The starting design was a 112-residue nanobody, modelled against an anti-sigma factor antagonist from Chloroflexota. It sat on a largely helical surface, with CDR2 supplying many of the contacts. All structures and binding effects described here were computed, and none was measured.

Target sequence: MKIEVETIQAPVTISVISLIGELDASNYLTLVEKAADLYQLGTRNLLIDLSQVPFMASSGLVAFHRVALIMREESPAESEDQWNPMRAIAHEVQSESGQDRHCKLLNPQSRVAQTLQVTGFDKILAIYFDREEALASFS

Starting nanobody, numbered sequentially along the chain: EVQLVESGGGLVQAGGSLRLSCVASGIDISEYIMAWYRQPPGNERDWVATIFDDVKLYADSVKGRFTVSRDNAKNTLYLQMNSLEPEDTATYYCWDLDYYIWGQGTLVTVSS

The predicted pose of the binder on its target:
Amino acid sequence: MKIEVETIQAPVTISVISLIGELDASNYLTLVEKAADLYQLGTRNLLIDLSQVPFMASSGLVAFHRVALIMREESPAESEDQWNPMRAIAHEVQSESGQDRHCKLLNPQSRVAQTLQVTGFDKILAIYFDREEALASFS
Amino acid sequence: EVQLVESGGGLVQAGGSLRLSCVASGIDISEYIMAWYRQPPGNERDWVATIFDDVKLYADSVKGRFTVSRDNAKNTLYLQMNSLEPEDTATYYCWDLDYYIWGQGTLVTVSS
């Protein structure tokens, strides 16, 4: 999996991360580390472009959740299922606390989009199918 | 080697009930995202229900009528189907997200 980054000033600063290739247990931490690096460089709004991701395992959901926590300045929920990150995701899905304001998803392919829907992950991160709409949503 | 085996399908009258089973081997279903899909005759597979940890999610067409559950001791996923309608006629499949595998399916026919 390759990661490409573009930073956009409109209407706020947004970093767009484009993922190229399959997202799974062998590579998901690379995305988390990239987001942490971007956060240290000042990024607070992140759009993850999934248009070139043909497949995503459950570890991709873990990665997106961890990235969202980083952008919110939050540690992983630590009281604590540290060895079961899917339990942390389940708690957020059930909490119905609303979609994240700082981390959003763009253009998942049909298979990945269905996975996000059938797991309820779309209750945690907003999913857009139009780049300009996604960018505008951060305001 | 991961295998999923569905059973419990059959012919049932409209308004009736049926419970489907999916016995898993090679994985511990308590640790995975498991789902039911169905394929009506001549149509694509449609999502029905998902279960992981304490979360149960349903397609709008089955909410209030179907219940997904599991028995971890038997490593078995269930779909309880109540108030069946002819539109529920399909081959029902259980599915695992991470292995992306399907069972062989079990046919449910709902007669009017």
């Amino acid at each position: 999996m390759k990661i490409e980054v573009e930073t956009i000033q409109a209407p706020v600063t947004i970093s767009v991360i484009s993922l190229i290739g399959e997202l799974d247990a062998s590579n998901y931490l690379t995305l988390v580390e990239k987001a942490a690096d971007l956060y240290q460089l000042g990024t607070r709004n992140l759009l993850i472009d999934l248009s070139q991701v043909p497949f995503m395992a459950s570890s991709g959901l873990v990665a997106f959740h961890r990235v969202a926590l980083i952008m919110r300045e939050e540690s992983p929920a630590e009281s604590e299922d540290q060895w079961n990150p899917m339990r942390a995701i389940a708690h957020e899905v059930q909490s119905e606390s609303g979609q994240d304001r700082h981390c959003k998803l763009l253009n998942p392919q049909s298979r990945v989009a269905q996975t996000l829907q059938v797991t309820g992950f779309d209750k945690i991160l907003a999913i857009y199918f139009d780049r300009e709409e996604a960018l505008a949503s951060f305001s | 080697e991961v295998q999923l085996v569905e059973s419990g399908g059959g012919l049932v009258q409209a308004g009736g009930s049926l419970r489907l089973s999916c016995v898993a081997s090679g994985i511990d279903i308590s640790e995975y995202i498991m789902a039911w899909y169905r394929q009506p005759p001549g149509n694509e597979r449609d999502w029905v229900a998902t279960i992981f940890d304490d979360v149960k999610l349903y397609a709008d067409s089955v909410k209030g009528r179907f219940t997904v559950s599991r028995d971890n001791a038997k490593n078995t996923l269930y779909l309880q189907m109540n108030s069946l309608e002819p539109e529920d006629t399909a081959t029902y499949y259980c599915w695992d997200l991470d292995y992306y595998i399907w069972g062989q399916g079990t046919l449910v026919t709902v007669s009017s």

In CDR2, F52 lay against target M86, A90 and T119, while V55 touched A90 and Q94, and L57 touched T119. Binder T50 hydrogen-bonded to the target's V118 backbone, D53 formed a salt bridge with target R87, and the D54 backbone bonded to target Q94. From CDR1, I33 met target M86 and T119. In CDR3, L97 rested on target S58 and T115, D98 hydrogen-bonded to S58, and Y100 to target R111. Framework residues Y37 and W47 touched target Q114 and V118, respectively.

Each round made substitutions in the reference, the best design up to that point, and was judged against it.

Round 1 scored F52I/D98Y, and the verdict was a large predicted loss. The variant could not be placed reliably on the target. Isoleucine removed the ring that had covered target M86, A90 and T119, and tyrosine removed the carboxylate beside target S58. Either could have been responsible.

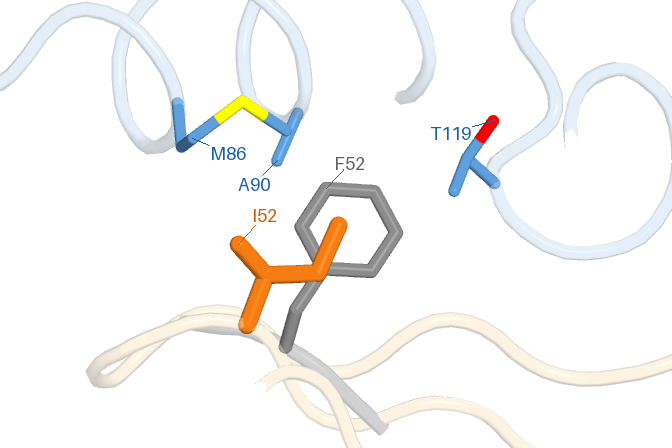
F52I near target M86, A90 and T119, with the old side chain gray, the new one orange and target residues blue. Only one of the repeated predictions is pictured each time, with dashes for its possible hydrogen bonds; the text goes by what most predictions agree on, which may be fewer bonds.

In round 2, predicted binding by T50F/L57E/L97T trailed far behind the reference. No dependable binding mode emerged. Phenylalanine could not supply the hydroxyl that T50 had offered the target's V118 backbone, and two leucines that had touched the target became polar, so several contacts were at risk together.

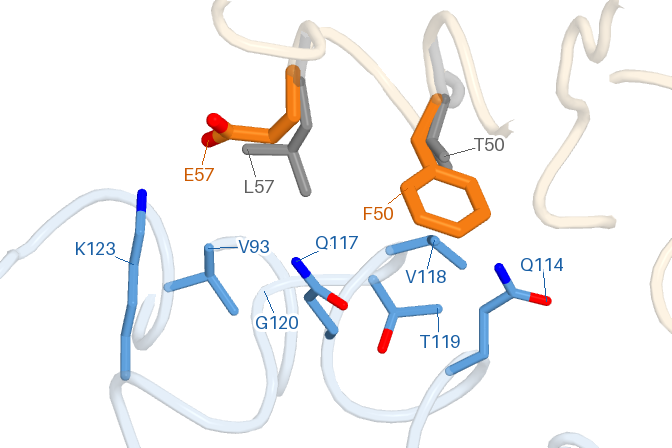
L57E and T50F, laid onto the earlier design's pose, with target V118, T119, G120 and K123.

Round 3, F52L/V55Q/L57S, likely bound much worse. Its position on the target was uncertain. All three substitutions made the CDR2 face smaller or more polar, which may have weakened its cover of target M86, A90 and T119.

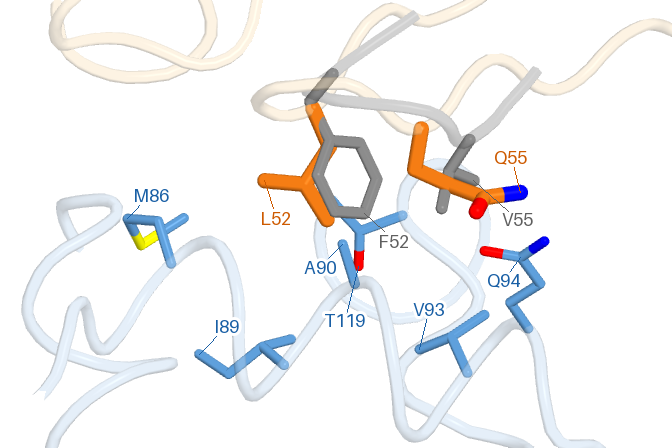
F52L and V55Q with target M86, A90, Q94 and T119.

With D98I/Y100F in round 4, predicted binding worsened sharply. The model found no convincing arrangement. Both new side chains lacked the oxygens their predecessors had offered target S58 and R111, suggesting that hydrophobic bulk was a poor replacement for hydrogen bonding here.

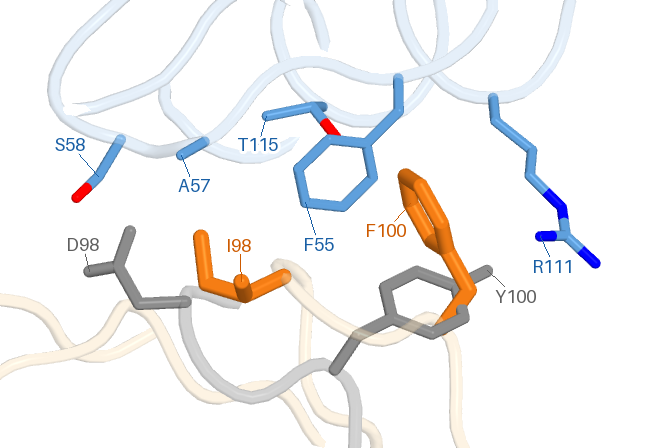
D98I and Y100F with target F55, S58, R111 and T115.

In round 5, there was reason to expect much weaker binding from F52I/D54N/L57Y. The complex was again poorly defined. Binder D54 had bonded to target Q94 through its backbone, which asparagine shares, so suspicion fell more on the two reshaped side chains that had flanked target T119.

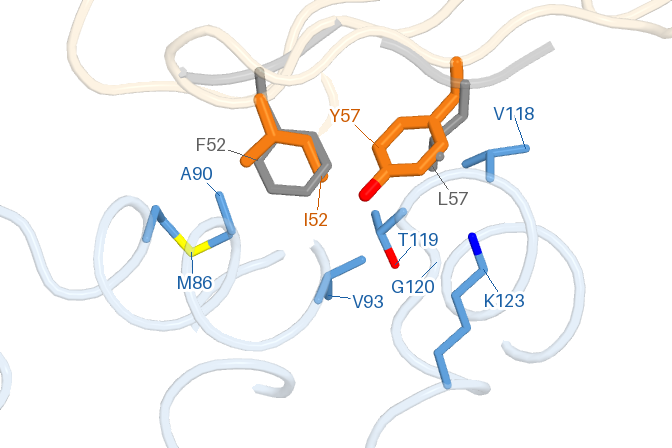
L57Y and F52I with target M86, A90, T119 and G120.

Scoring F52W/L57H/L97D in round 6 suggested far poorer binding. No trustworthy placement resulted. Tryptophan added bulk near target M86, histidine put a polar ring by T119, and aspartate brought charge to where leucine had met target S58 and T115. Their effects could not be separated.

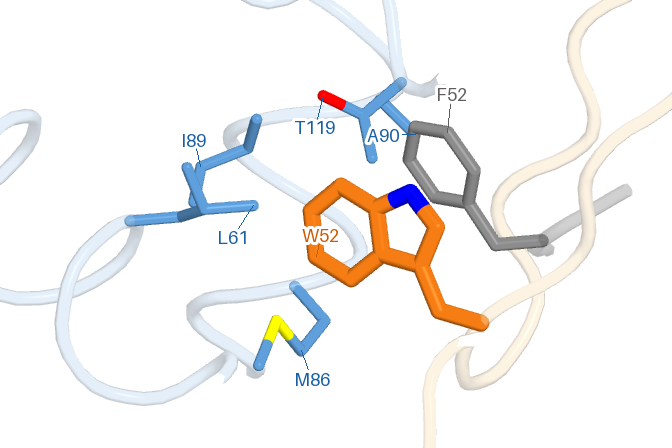
F52W with target L61, M86, I89, A90 and T119.

Round 7 scored F52T/D53Y/Y100D, and the predicted verdict was neutral. Binder T52 kept target M86 and A90 but lost T119. Y53 still touched target R87 without the salt bridge, while D100 formed a new one with target R111. Binder D54, L57 and L97 also gained contacts with target H91, V93 and A57, respectively. Gains may have offset losses, and a ring at position 52 was evidently not indispensable. The starting design remained the reference.

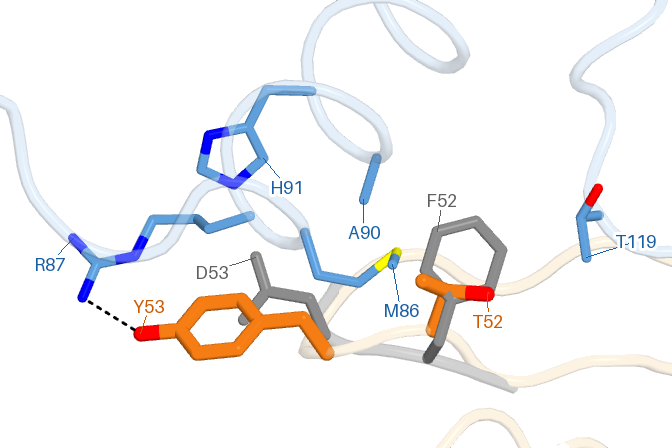
F52T and D53Y with target M86, R87, A90 and T119.

In round 8, predicted binding by I33Q/Y100D fell far short of the reference. The model could not settle the nanobody on its target. Since D100 had been tolerated in round 7, the likelier cause was polar glutamine replacing the isoleucine against target M86 and T119.

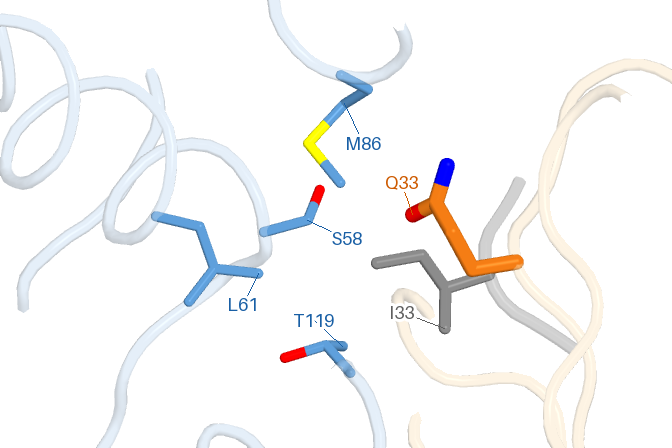
I33Q with target S58, L61, M86 and T119.

For T50I/F52Y/D98Y in round 9, the outlook was much worse binding. The docking was unreliable. Tyrosine preserved the ring at position 52, but the other substitutions removed polar groups facing target V118 and S58. As in rounds 1 and 4, replacing D98 accompanied a large loss, though it was never replaced alone.

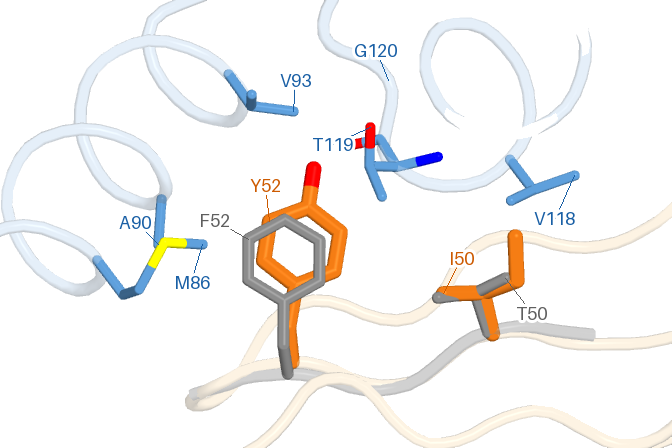
F52Y and T50I, laid onto the earlier design's pose, with target M86, A90, V118 and T119.

With D54G/L57R in round 10, predicted binding improved. Glycine kept the backbone hydrogen bond to target Q94. Arginine retained the contact with target T119, reached G120, and hydrogen-bonded to the backbone of Q117 and V118. Its long side chain could lie along the surface while donating to carbonyl oxygens, which probably outweighed the like charge of nearby target K123. Both substitutions entered the reference.

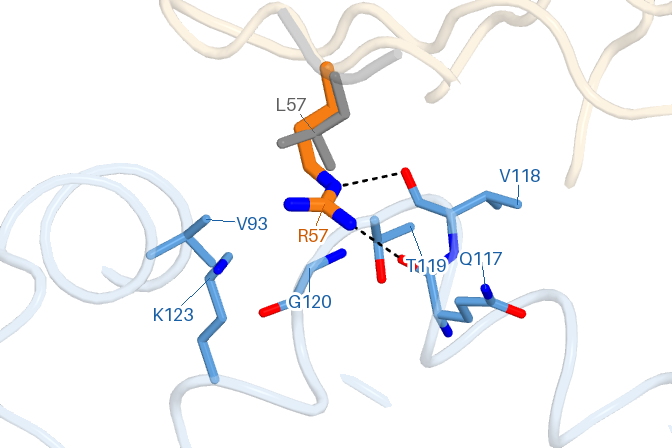
L57R with target Q117, V118, T119, G120 and K123.

In round 11, I33V/V55A was expected to make binding weaker. Binder A55 still touched target A90 and Q94, but V33 reached only T119 and lost M86. Each substitution trimmed hydrophobic surface, and the missing methionine contact was the most visible cost.

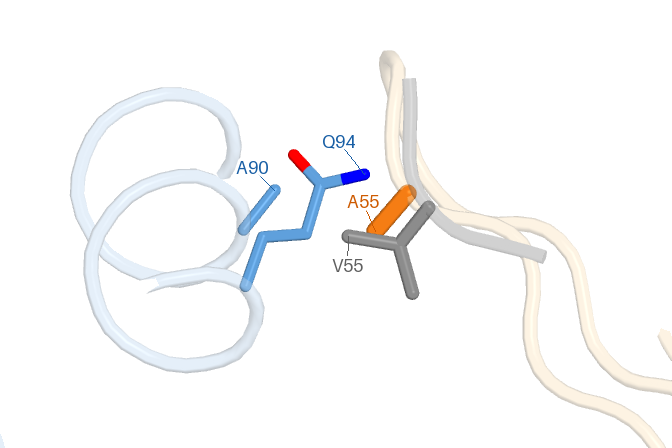
V55A with target A90 and Q94.

Scoring V55I/R57L in round 12 suggested far poorer binding. Binder I55 made the same contacts as valine. Leucine kept target T119 but gave up G120 and the backbone bonds to Q117 and V118, and binder G54 lost its bond to target Q94. This supported a role for arginine, although V55I may have contributed.

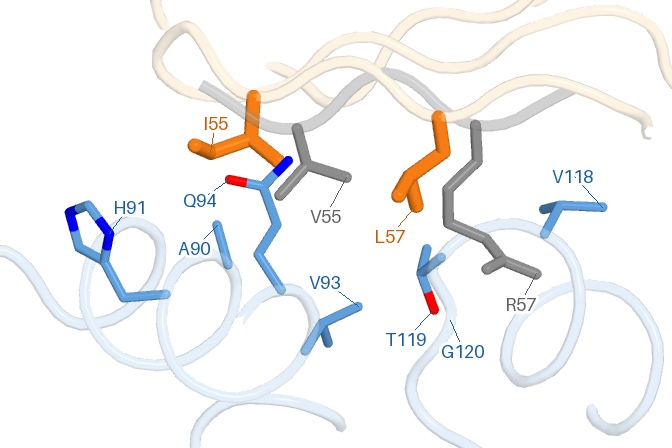
R57L and V55I with target A90, Q94, V118, T119 and G120.

Round 13 scored I33T/V55I, and the verdict was a large predicted loss. No credible complex was obtained. Threonine offered target M86 and T119 a shorter, more polar side chain, consistent with the earlier results at position 33. However, V55I had now appeared in two large losses and could not be cleared.

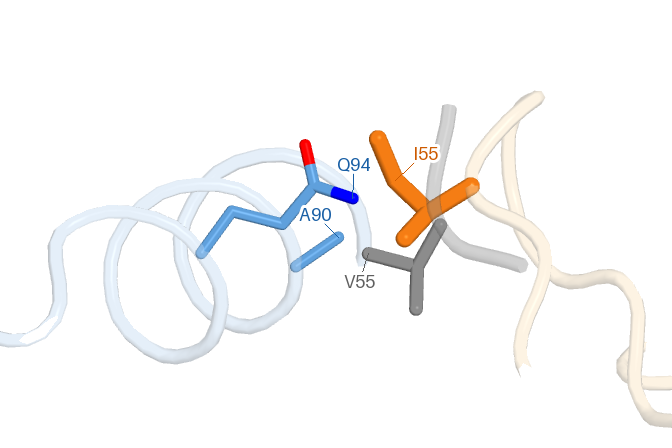
V55I with target A90 and Q94.

In round 14, predicted binding by E31K/D53A/Y100D surpassed the reference. Binder position 31 made no persistent contact before or after. A53 gave up the salt bridge to target R87 and the contact with A90, but lay against M86 and R87. Whereas Y100 had by now only rested on target R111, D100 formed a salt bridge with it and touched target F55. Binder L97 gained target A57, while G54 lost its bond to target Q94. The new charge pair plausibly helped, but no substitution was isolated. All three were carried forward.

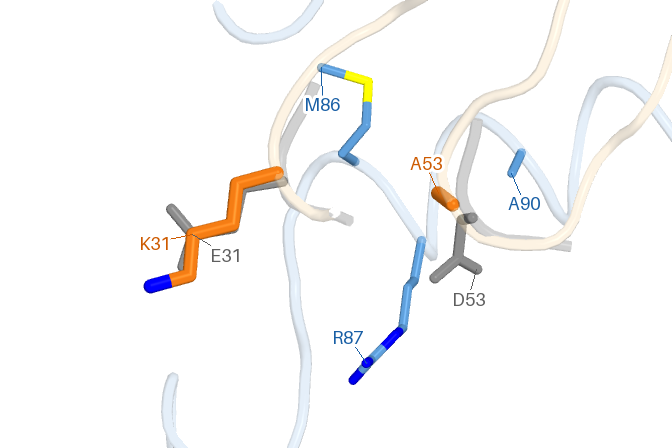
D53A and E31K with target M86, R87 and A90.

Round 15, G54E/L97Y, likely bound much worse. Binder G54 had only grazed target Q94, whereas E54 formed a salt bridge with R87. Y97 kept leucine's contacts and added hydrogen bonds involving target M56 and R111. The only contact lost elsewhere was between binder A53 and target M86, so the contacts did not explain a decline this large.

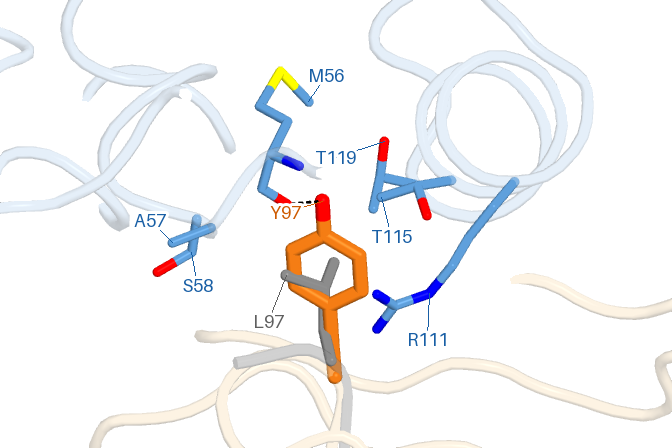
L97Y with target M56, A57, S58, R111 and T115.

With F52Y/V55L in round 16, predicted binding improved. Tyrosine kept phenylalanine's contacts with target M86, A90 and T119, and added a hydrogen bond to the T119 backbone. Leucine retained target A90 and Q94 and extended to V93. Both thus added to an existing fit, and both were kept. In hindsight, the loss in round 9 probably owed more to T50I or D98Y than to F52Y.

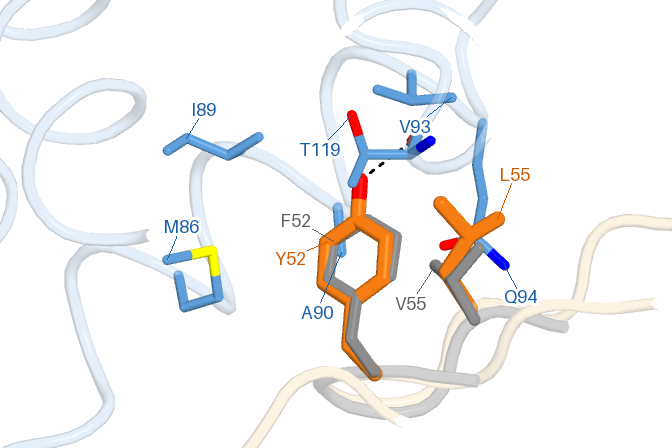
F52Y and V55L with target M86, A90, V93, Q94 and T119.

This variant was the best overall. It carried E31K/F52Y/D53A/D54G/V55L/L57R/Y100D, had a confidently modelled interface, and was predicted to bind far better than the starting design.

Final nanobody: EVQLVESGGGLVQAGGSLRLSCVASGIDISKYIMAWYRQPPGNERDWVATIYAGLKRYADSVKGRFTVSRDNAKNTLYLQMNSLEPEDTATYYCWDLDYDIWGQGTLVTVSS

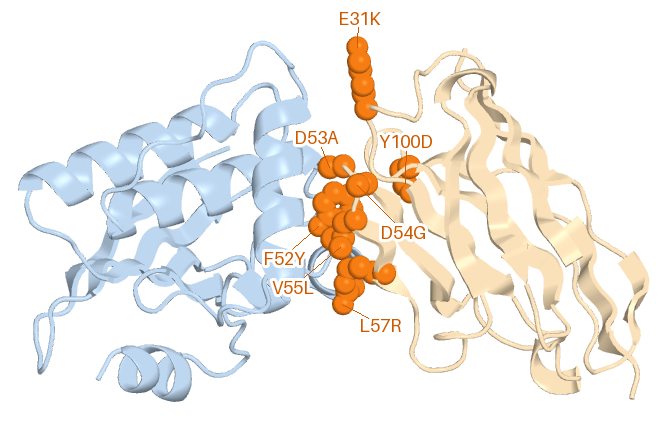
The whole final complex, with the target pale blue, the binder pale orange and side chains that differ from the start as orange spheres.

The predictions favored hydrophobic cover over target M86, A90, V93 and T119, supplied by binder I33, Y52 and L55, with A53 at the edge and W47 against target V118. They also favored hydrogen-bond donors facing the target backbone from Q117 to T119: threonine at binder position 50, tyrosine at 52 and arginine at 57. In CDR3, the preferred set was L97 against target A57, S58 and T115, D98 bonded to S58, and D100 paired with target R111. A salt bridge to target R87 appeared dispensable.

The changes to avoid were smaller or polar side chains at binder position 33, loss of arginine at 57, and replacement of T50, L97 or D98. Each came only in variants predicted to bind worse, though always alongside other substitutions, so these cautions remained inferences.